The target is a HIRAN domain-containing protein from Gammaproteobacteria.

Target sequence: MLLQESPLAGYQYHRAPGIWQFLQIGETLRLRREPANRYDRNAISVWFKNEHLGYVPRSENRTLAQMMDRGELLEGRIVRLLEDDNPWRRIRFSVFLST

Starting nanobody, numbered sequentially along the chain: EVQLLESGGGLVQAGDSLRLSCAASGRTVSDLDMGWFRQAPGKEREFVAAIFWVGDGTYYADSVKGRFTISRDNAKNTVYLQMNSLKPEDTAIYYCAAVENMAFTDGPGEEYYDYWGQGTQVTVSS

Predicted complex (target, then binder):
């Protein structure tokens, strides 16, 4: 079940620039809850295989964090890739309930 | 704990250039994500330009892209906005803003910046 579609937060701070050539639309993304994150207690990191790409934006992560905290299984998928000067436009991904 | 002081505003004619300065204290500008915003009379404050502490990454609003350049001088703990080919529509109070980390945001919205300067007036006459 599709839950939301979001821009990737933090693109420029993590591994996505270094692995851009390996990213493709439709690739599965893993979501990891980070309840101890000092900047955002609702933080959800976004991963392609073992590469940390960034985060679900903190402005849209509260409901997803609550779902994950009660044991719901969520996954992501790349839905848009753009070579854009705006780092927030470079990657968009969807979040699904996989259970 | 971070204080920002803008300077360099003034009255200029259309087509002129002007450089704004934002002197920071309390923290080094190399540790902050910084930006410029502007507010014209009767309008909402709008994003102008950002410079990220990671590398020399910059981002510009479409209305100023190609005319304005944001830059950083770490030795002077100062961020600049070079404004070329100024238009009357650029008339506004220009604000410098800073935040420790934009890695969790969906954009450079003003709500994400924690520290603000007092603003400097730029007036462009026709």

All structures and binding effects described here were computed rather than measured, and they may be mistaken.

The first step was Phe104→Gly in the binder's CDR3. The phenylalanine lay against the target's Asn37, Tyr39, Tyr55 and Arg58, and its backbone hydrogen-bonded to that of Arg58. Predicted affinity decreased, and the starting design remained the template. The variant could not be placed reliably on the target. Glycine probably left the space among those residues empty while also loosening the loop.

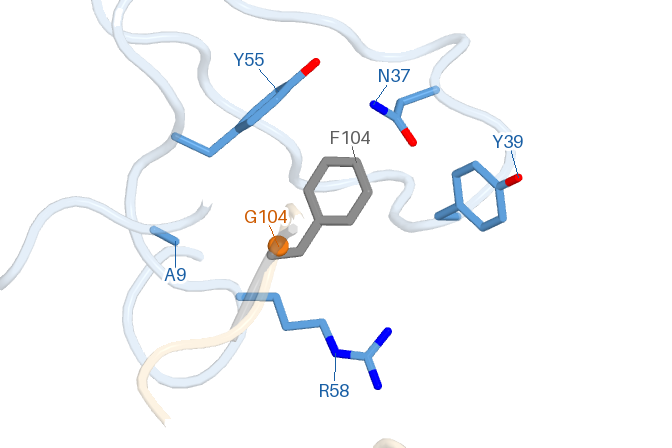
Phe104→Gly beside target Asn37, Tyr39, Tyr55 and Arg58, with the old side chain gray, the new one orange and target residues blue. Only one of the repeated predictions is pictured each time, with dashes for its possible hydrogen bonds; the text goes by what most predictions agree on, which may be fewer bonds.

Phe52→Arg replaced a CDR2 ring that rested on the target's Pro87 and Trp88. The variant was expected to be a weaker binder and was dropped. Its binding position was uncertain, perhaps because a flexible, charged side chain was a poor partner for two largely nonpolar rings.

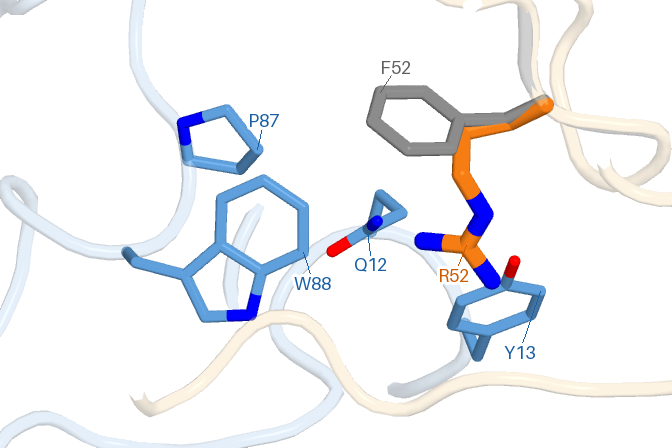
Phe52→Arg, overlaid on the template's pose, near target Pro87 and Trp88.

Tyr59→Phe removed the hydroxyl from a CDR2 residue that touched the target's Asn86 and hydrogen-bonded to it. Predicted affinity increased, making this the new template. The hydrogen bond was gone, but the ring now met Asp85 and Trp88 as well as Asn86. Without a polar tip to satisfy, it may have been free to settle more closely onto the target.

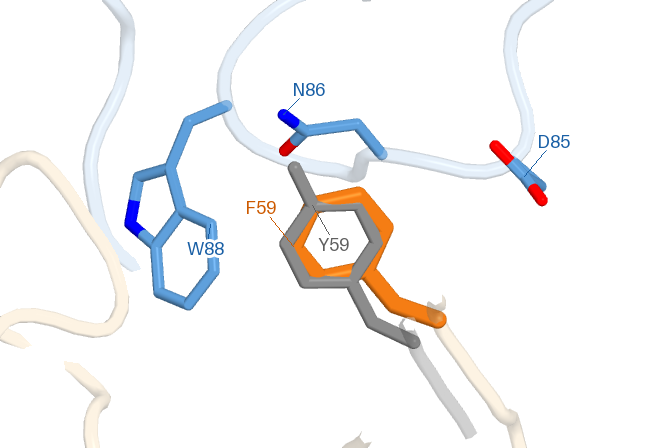
Tyr59→Phe with target Asp85, Asn86 and Trp88.

In CDR1, Asp33→Gly took away a side chain that hydrogen-bonded to the target's Tyr13. Predicted affinity fell sharply, and the template kept its aspartate. No dependable model of the complex emerged. A carboxylate is a good acceptor for a tyrosine hydroxyl, so this bond may have helped fix the binder's orientation, although added backbone flexibility could also have mattered.

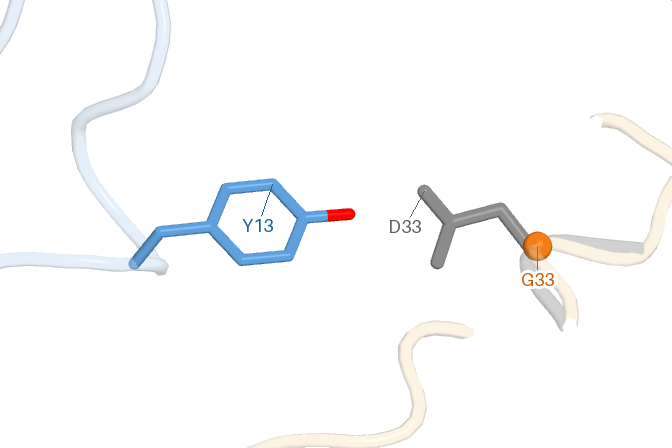
Asp33→Gly, superimposed on the template's pose, with target Tyr13.

Gly55→Asp added a side chain at a CDR2 position with no consistent target contact. This design was expected to be a stronger binder and became the template. The aspartate formed no lasting contact either, but the neighboring binder residue Val54 now reached the target's Gln12. The benefit may therefore have been indirect, through a small change in loop shape.

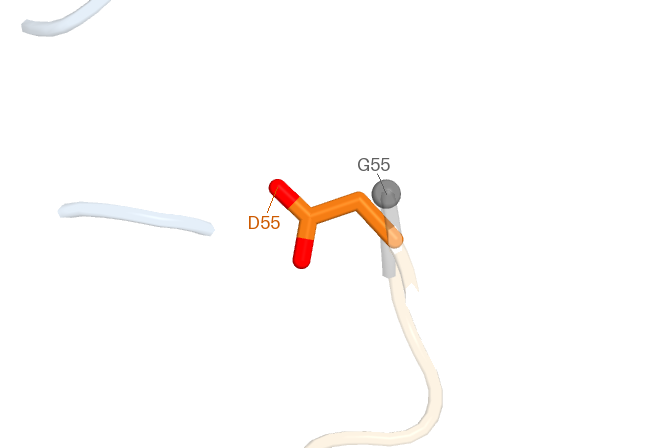
Thе Gly55→Asp site, with no target residue near enough to show.

The next step, Phe52→Leu, put an aliphatic side chain in place of the CDR2 ring lying on target Pro87 and Trp88. Predicted affinity went down, so the mutation was discarded. Leucine touched the target's Gln12 instead, and elsewhere binder Asp62 formed a salt bridge with target Arg89. Neither apparently made up for the lost packing, suggesting that position 52 needed a particular shape as well as hydrophobicity.

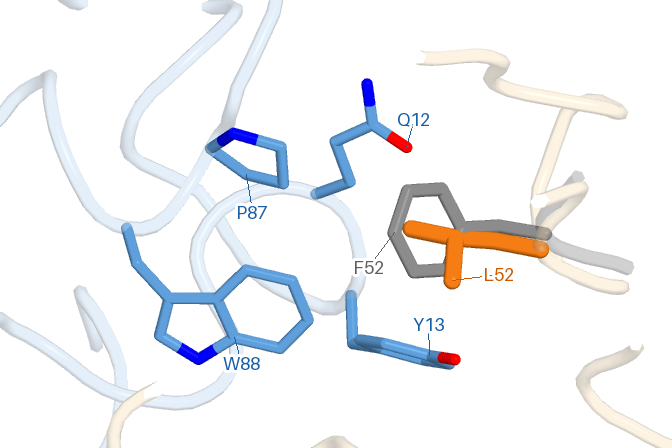
Phe52→Leu among target Gln12, Tyr13, Pro87 and Trp88.

Thr58→Ile altered a CDR2 residue that only grazed the target's Asp85. The result was expected to be a weaker binder, and threonine stayed. Isoleucine brushed Asp85 just as lightly, so the contacts did not explain the decrease.

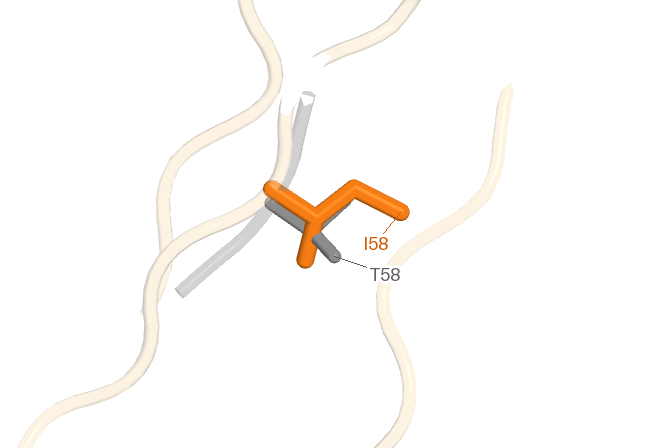
Thе Thr58→Ile site, with no target residue within drawing range.

Gly107→Met introduced a long side chain where CDR3 passed the target's Trp88 with only a glancing contact. A large drop in predicted affinity ruled it out. The modelled binder no longer had a well-defined position. There may have been too little room for methionine, or the loop may have needed a backbone bend that glycine adopts more easily.

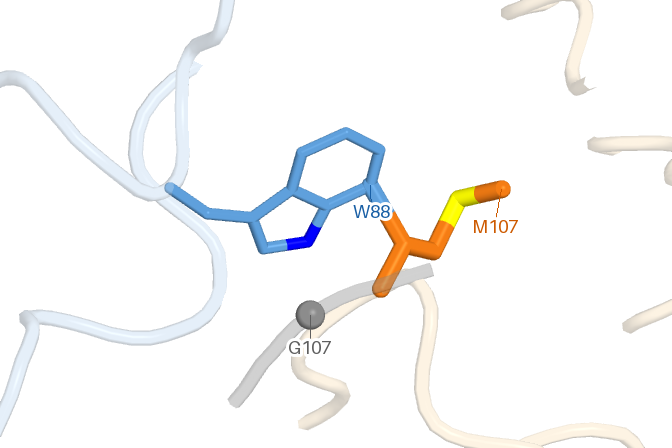
Gly107→Met next to target Trp88.

Phe104→Asp placed a negative charge where the CDR3 ring sat among target Asn37, Tyr39, Tyr55 and Arg58. The variant was expected to be a much weaker binder and was set aside. Its arrangement on the target was unresolved. Like glycine, aspartate lacked the ring's broad surface, and the cost of shielding its charge from water probably outweighed any attraction to Arg58.

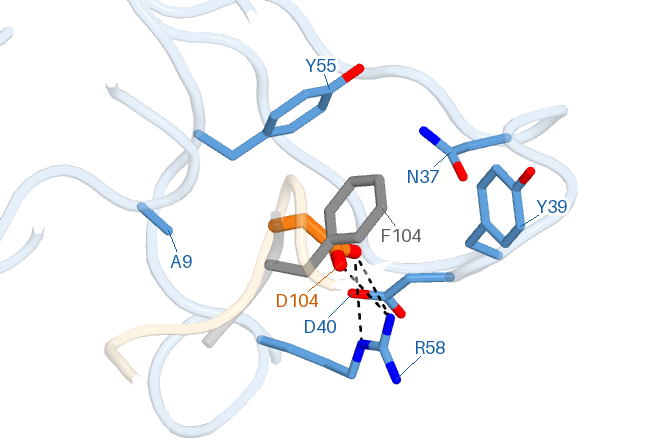
Phe104→Asp with target Asn37, Tyr39, Asp40, Tyr55 and Arg58.

Asn101→Phe enlarged a CDR3 residue that leaned on the target's Tyr13. Predicted affinity decreased steeply, leaving the template unchanged. No trustworthy binding geometry was found. The bulky ring may have crowded Tyr13 or pushed the surrounding loop out of place.

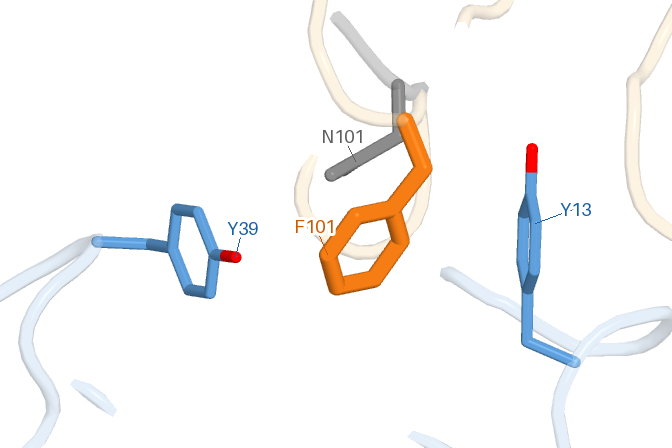
Asn101→Phe near target Tyr13 and Tyr39.

Phe104→Tyr added a hydroxyl to the CDR3 ring surrounded by target Asn37, Tyr39, Tyr55 and Arg58. Predicted affinity rose, and the mutation joined the template. Tyrosine preserved all of that packing and the backbone bond to Arg58, and it gained a hydrogen bond to Asn37. Together with the glycine and aspartate results, this suggested a site that needed an aromatic ring and could also use a polar group at its tip.

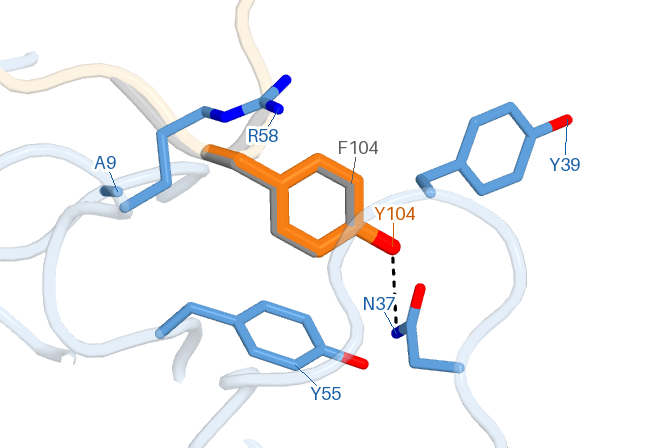
Phe104→Tyr among target Asn37, Tyr39, Tyr55 and Arg58.

Asn101→Ser shortened the CDR3 side chain in contact with target Tyr13. Predicted affinity was essentially unchanged, and asparagine was retained. Serine hardly reached Tyr13, implying that this contact contributed little. Position 101 seemed to tolerate a smaller polar residue far more readily than a large aromatic one.

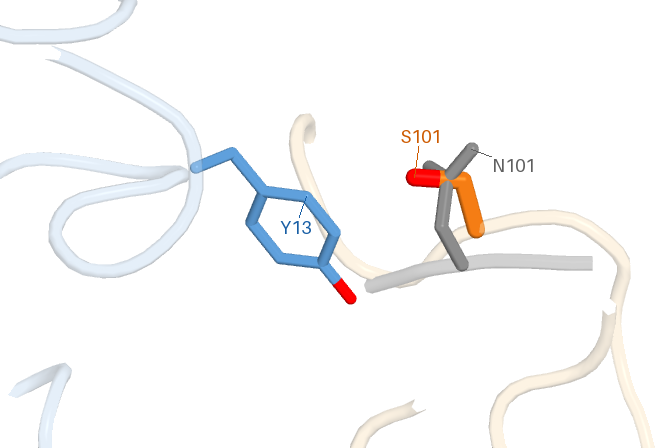
Asn101→Ser beside target Tyr13.

Val99→Ile slightly lengthened a CDR3 residue that had no regular contact with the target. The design was expected to be a weaker binder and was not kept. Isoleucine also stayed clear of the target, but binder Asn101 moved from target Tyr13 to Tyr39. Since the serine variant had lost most of the Tyr13 contact at little cost, a wider shift of the loop seemed a likelier cause than that loss alone.

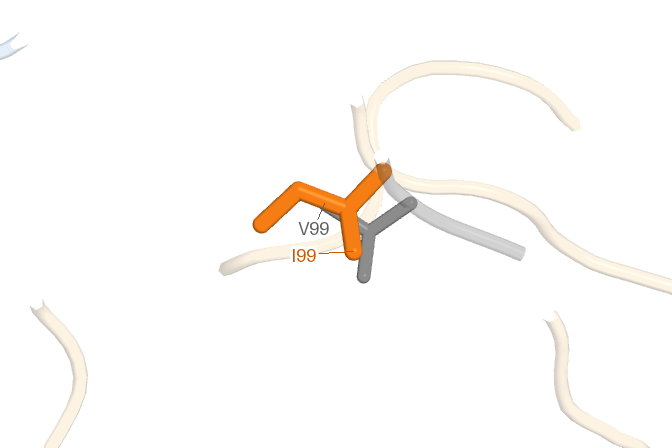
Val99→Ile, with no target residue close enough to appear.

Thr105→Ile swapped a hydroxyl for a hydrocarbon branch at a CDR3 residue whose backbone hydrogen-bonded to the target's Trp88. Predicted affinity decreased greatly, so threonine remained. The bond survived, but binder Tyr104 no longer packed against target Arg58, and binder Asn101 lost touch with target Tyr13. The larger side chain probably disturbed the seating of the loop as a whole.

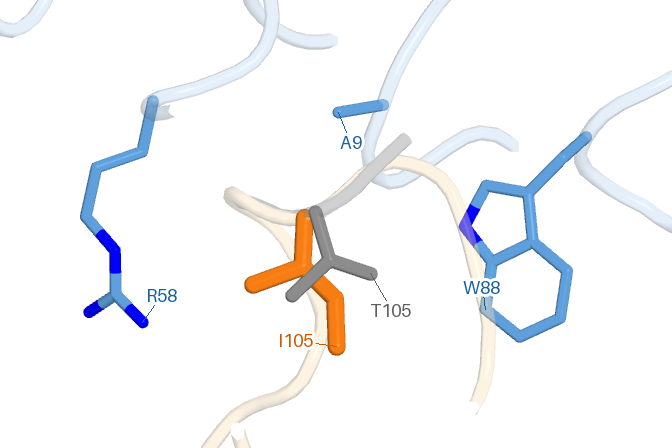
Thr105→Ile with target Ala9, Arg58 and Trp88.

Val54→Lys brought a positive charge to a CDR2 position that nestled against target Gln12 and Tyr13. This variant was expected to be a weaker binder, and the template stood. Lysine kept the Tyr13 contact but lost Gln12. Compact, branched valine presumably fitted both better than a long chain whose charged end prefers water.

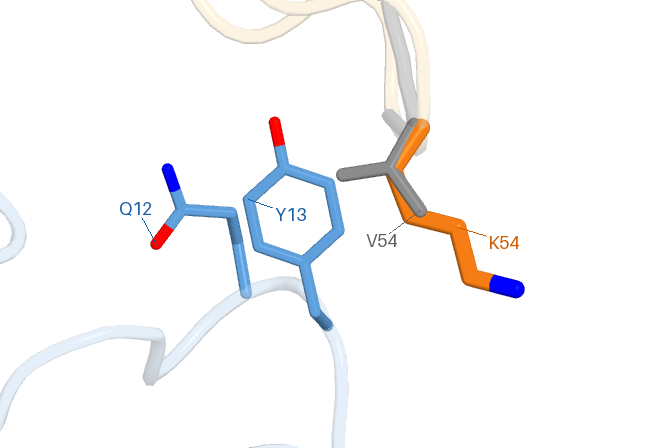
Val54→Lys near target Gln12 and Tyr13.

Phe52→Trp widened the CDR2 ring that met target Pro87 and Trp88. Predicted affinity declined, and phenylalanine was kept. Tryptophan held both contacts and added Gln12, so lost packing partners could not account for the result. Its greater bulk may have strained the fit. With arginine and leucine also predicted to bind more weakly, phenylalanine appeared well matched in both size and shape.

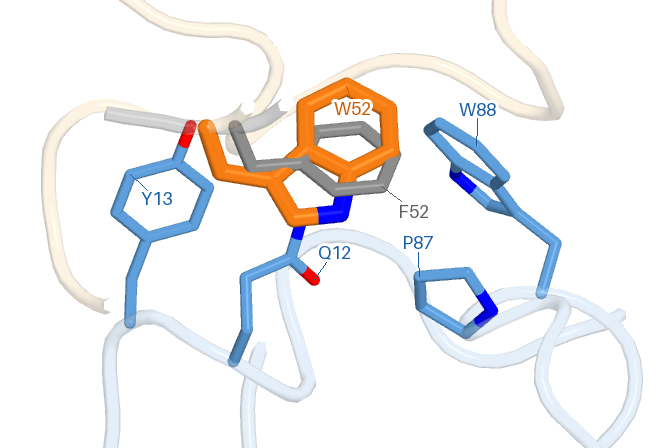
Phe52→Trp among target Gln12, Tyr13, Pro87 and Trp88.

Asp106→Tyr replaced a CDR3 residue that touched the target's Pro57 and hydrogen-bonded to Ser59, while lying near the similarly charged Glu60. The variant was expected to be a far weaker binder and was rejected. Its placement on the target was unreliable. Any relief from charge repulsion was probably outweighed by losing the short hydrogen-bonding side chain and having to accommodate a large ring.

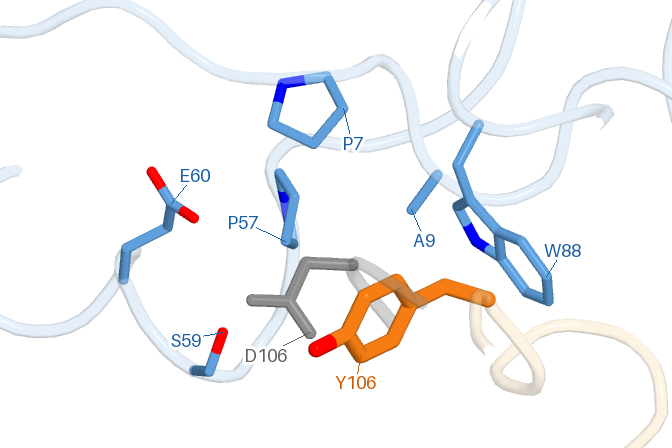
Asp106→Tyr, laid over the template's pose, with target Pro57, Ser59 and Glu60.

Met102→Leu changed a CDR3 side chain resting against the target's Trp88. Predicted affinity increased, and the mutation was adopted. Leucine packed against the same tryptophan, so no new partner explained the gain. Being branched and less flexible, it may have fitted the ring more snugly or given up less freedom on binding.

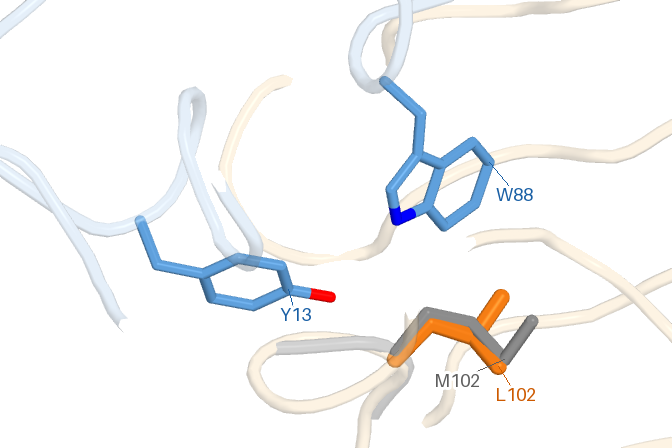
Met102→Leu with target Tyr13 and Trp88.

The best design overall combined Gly55→Asp, Tyr59→Phe, Met102→Leu and Phe104→Tyr, and was expected to be a much stronger binder than the starting nanobody. Its interface was modelled with confidence, and in that model binder Asp55 also touched target Gln12.

Final sequence: EVQLLESGGGLVQAGDSLRLSCAASGRTVSDLDMGWFRQAPGKEREFVAAIFWVDDGTFYADSVKGRFTISRDNAKNTVYLQMNSLKPEDTAIYYCAAVENLAYTDGPGEEYYDYWGQGTQVTVSS

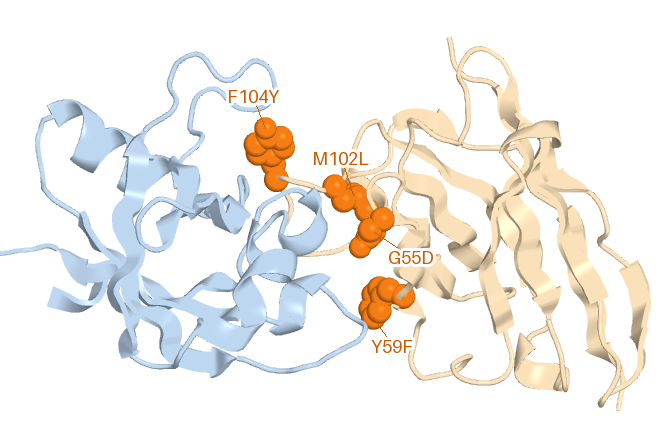
The whole final complex, with the target pale blue, the binder pale orange and the side chains that differ from the start shown as orange spheres.

Taken together, the predictions favored a binder that covered the target's Trp88 with well-fitted nonpolar side chains: phenylalanine at 52 and 59 and leucine at 102, alongside Pro108. At binder position 104 they favored an aromatic ring among target Asn37, Tyr39, Tyr55 and Arg58, preferably tyrosine for its hydrogen bond to Asn37. Around target Gln12 and Tyr13, they supported keeping the binder's hydrogen-bonding Asp33 and compact Val54, with aspartate at 55 and a small polar residue at 101. Binder Trp53 also lay on Tyr13 but was never varied.

The predictions further favored preserving the shape of CDR3, whose backbone bonded to target Gly10, Arg58 and Trp88, and keeping binder Asp106 paired with target Ser59 despite nearby Glu60. The changes to avoid were extra bulk at binder positions 52, 99, 101 and 105 to 107, charged replacements at 52, 54 and 104, isoleucine at 58, and trimming the side chains at 33, 52 or 104.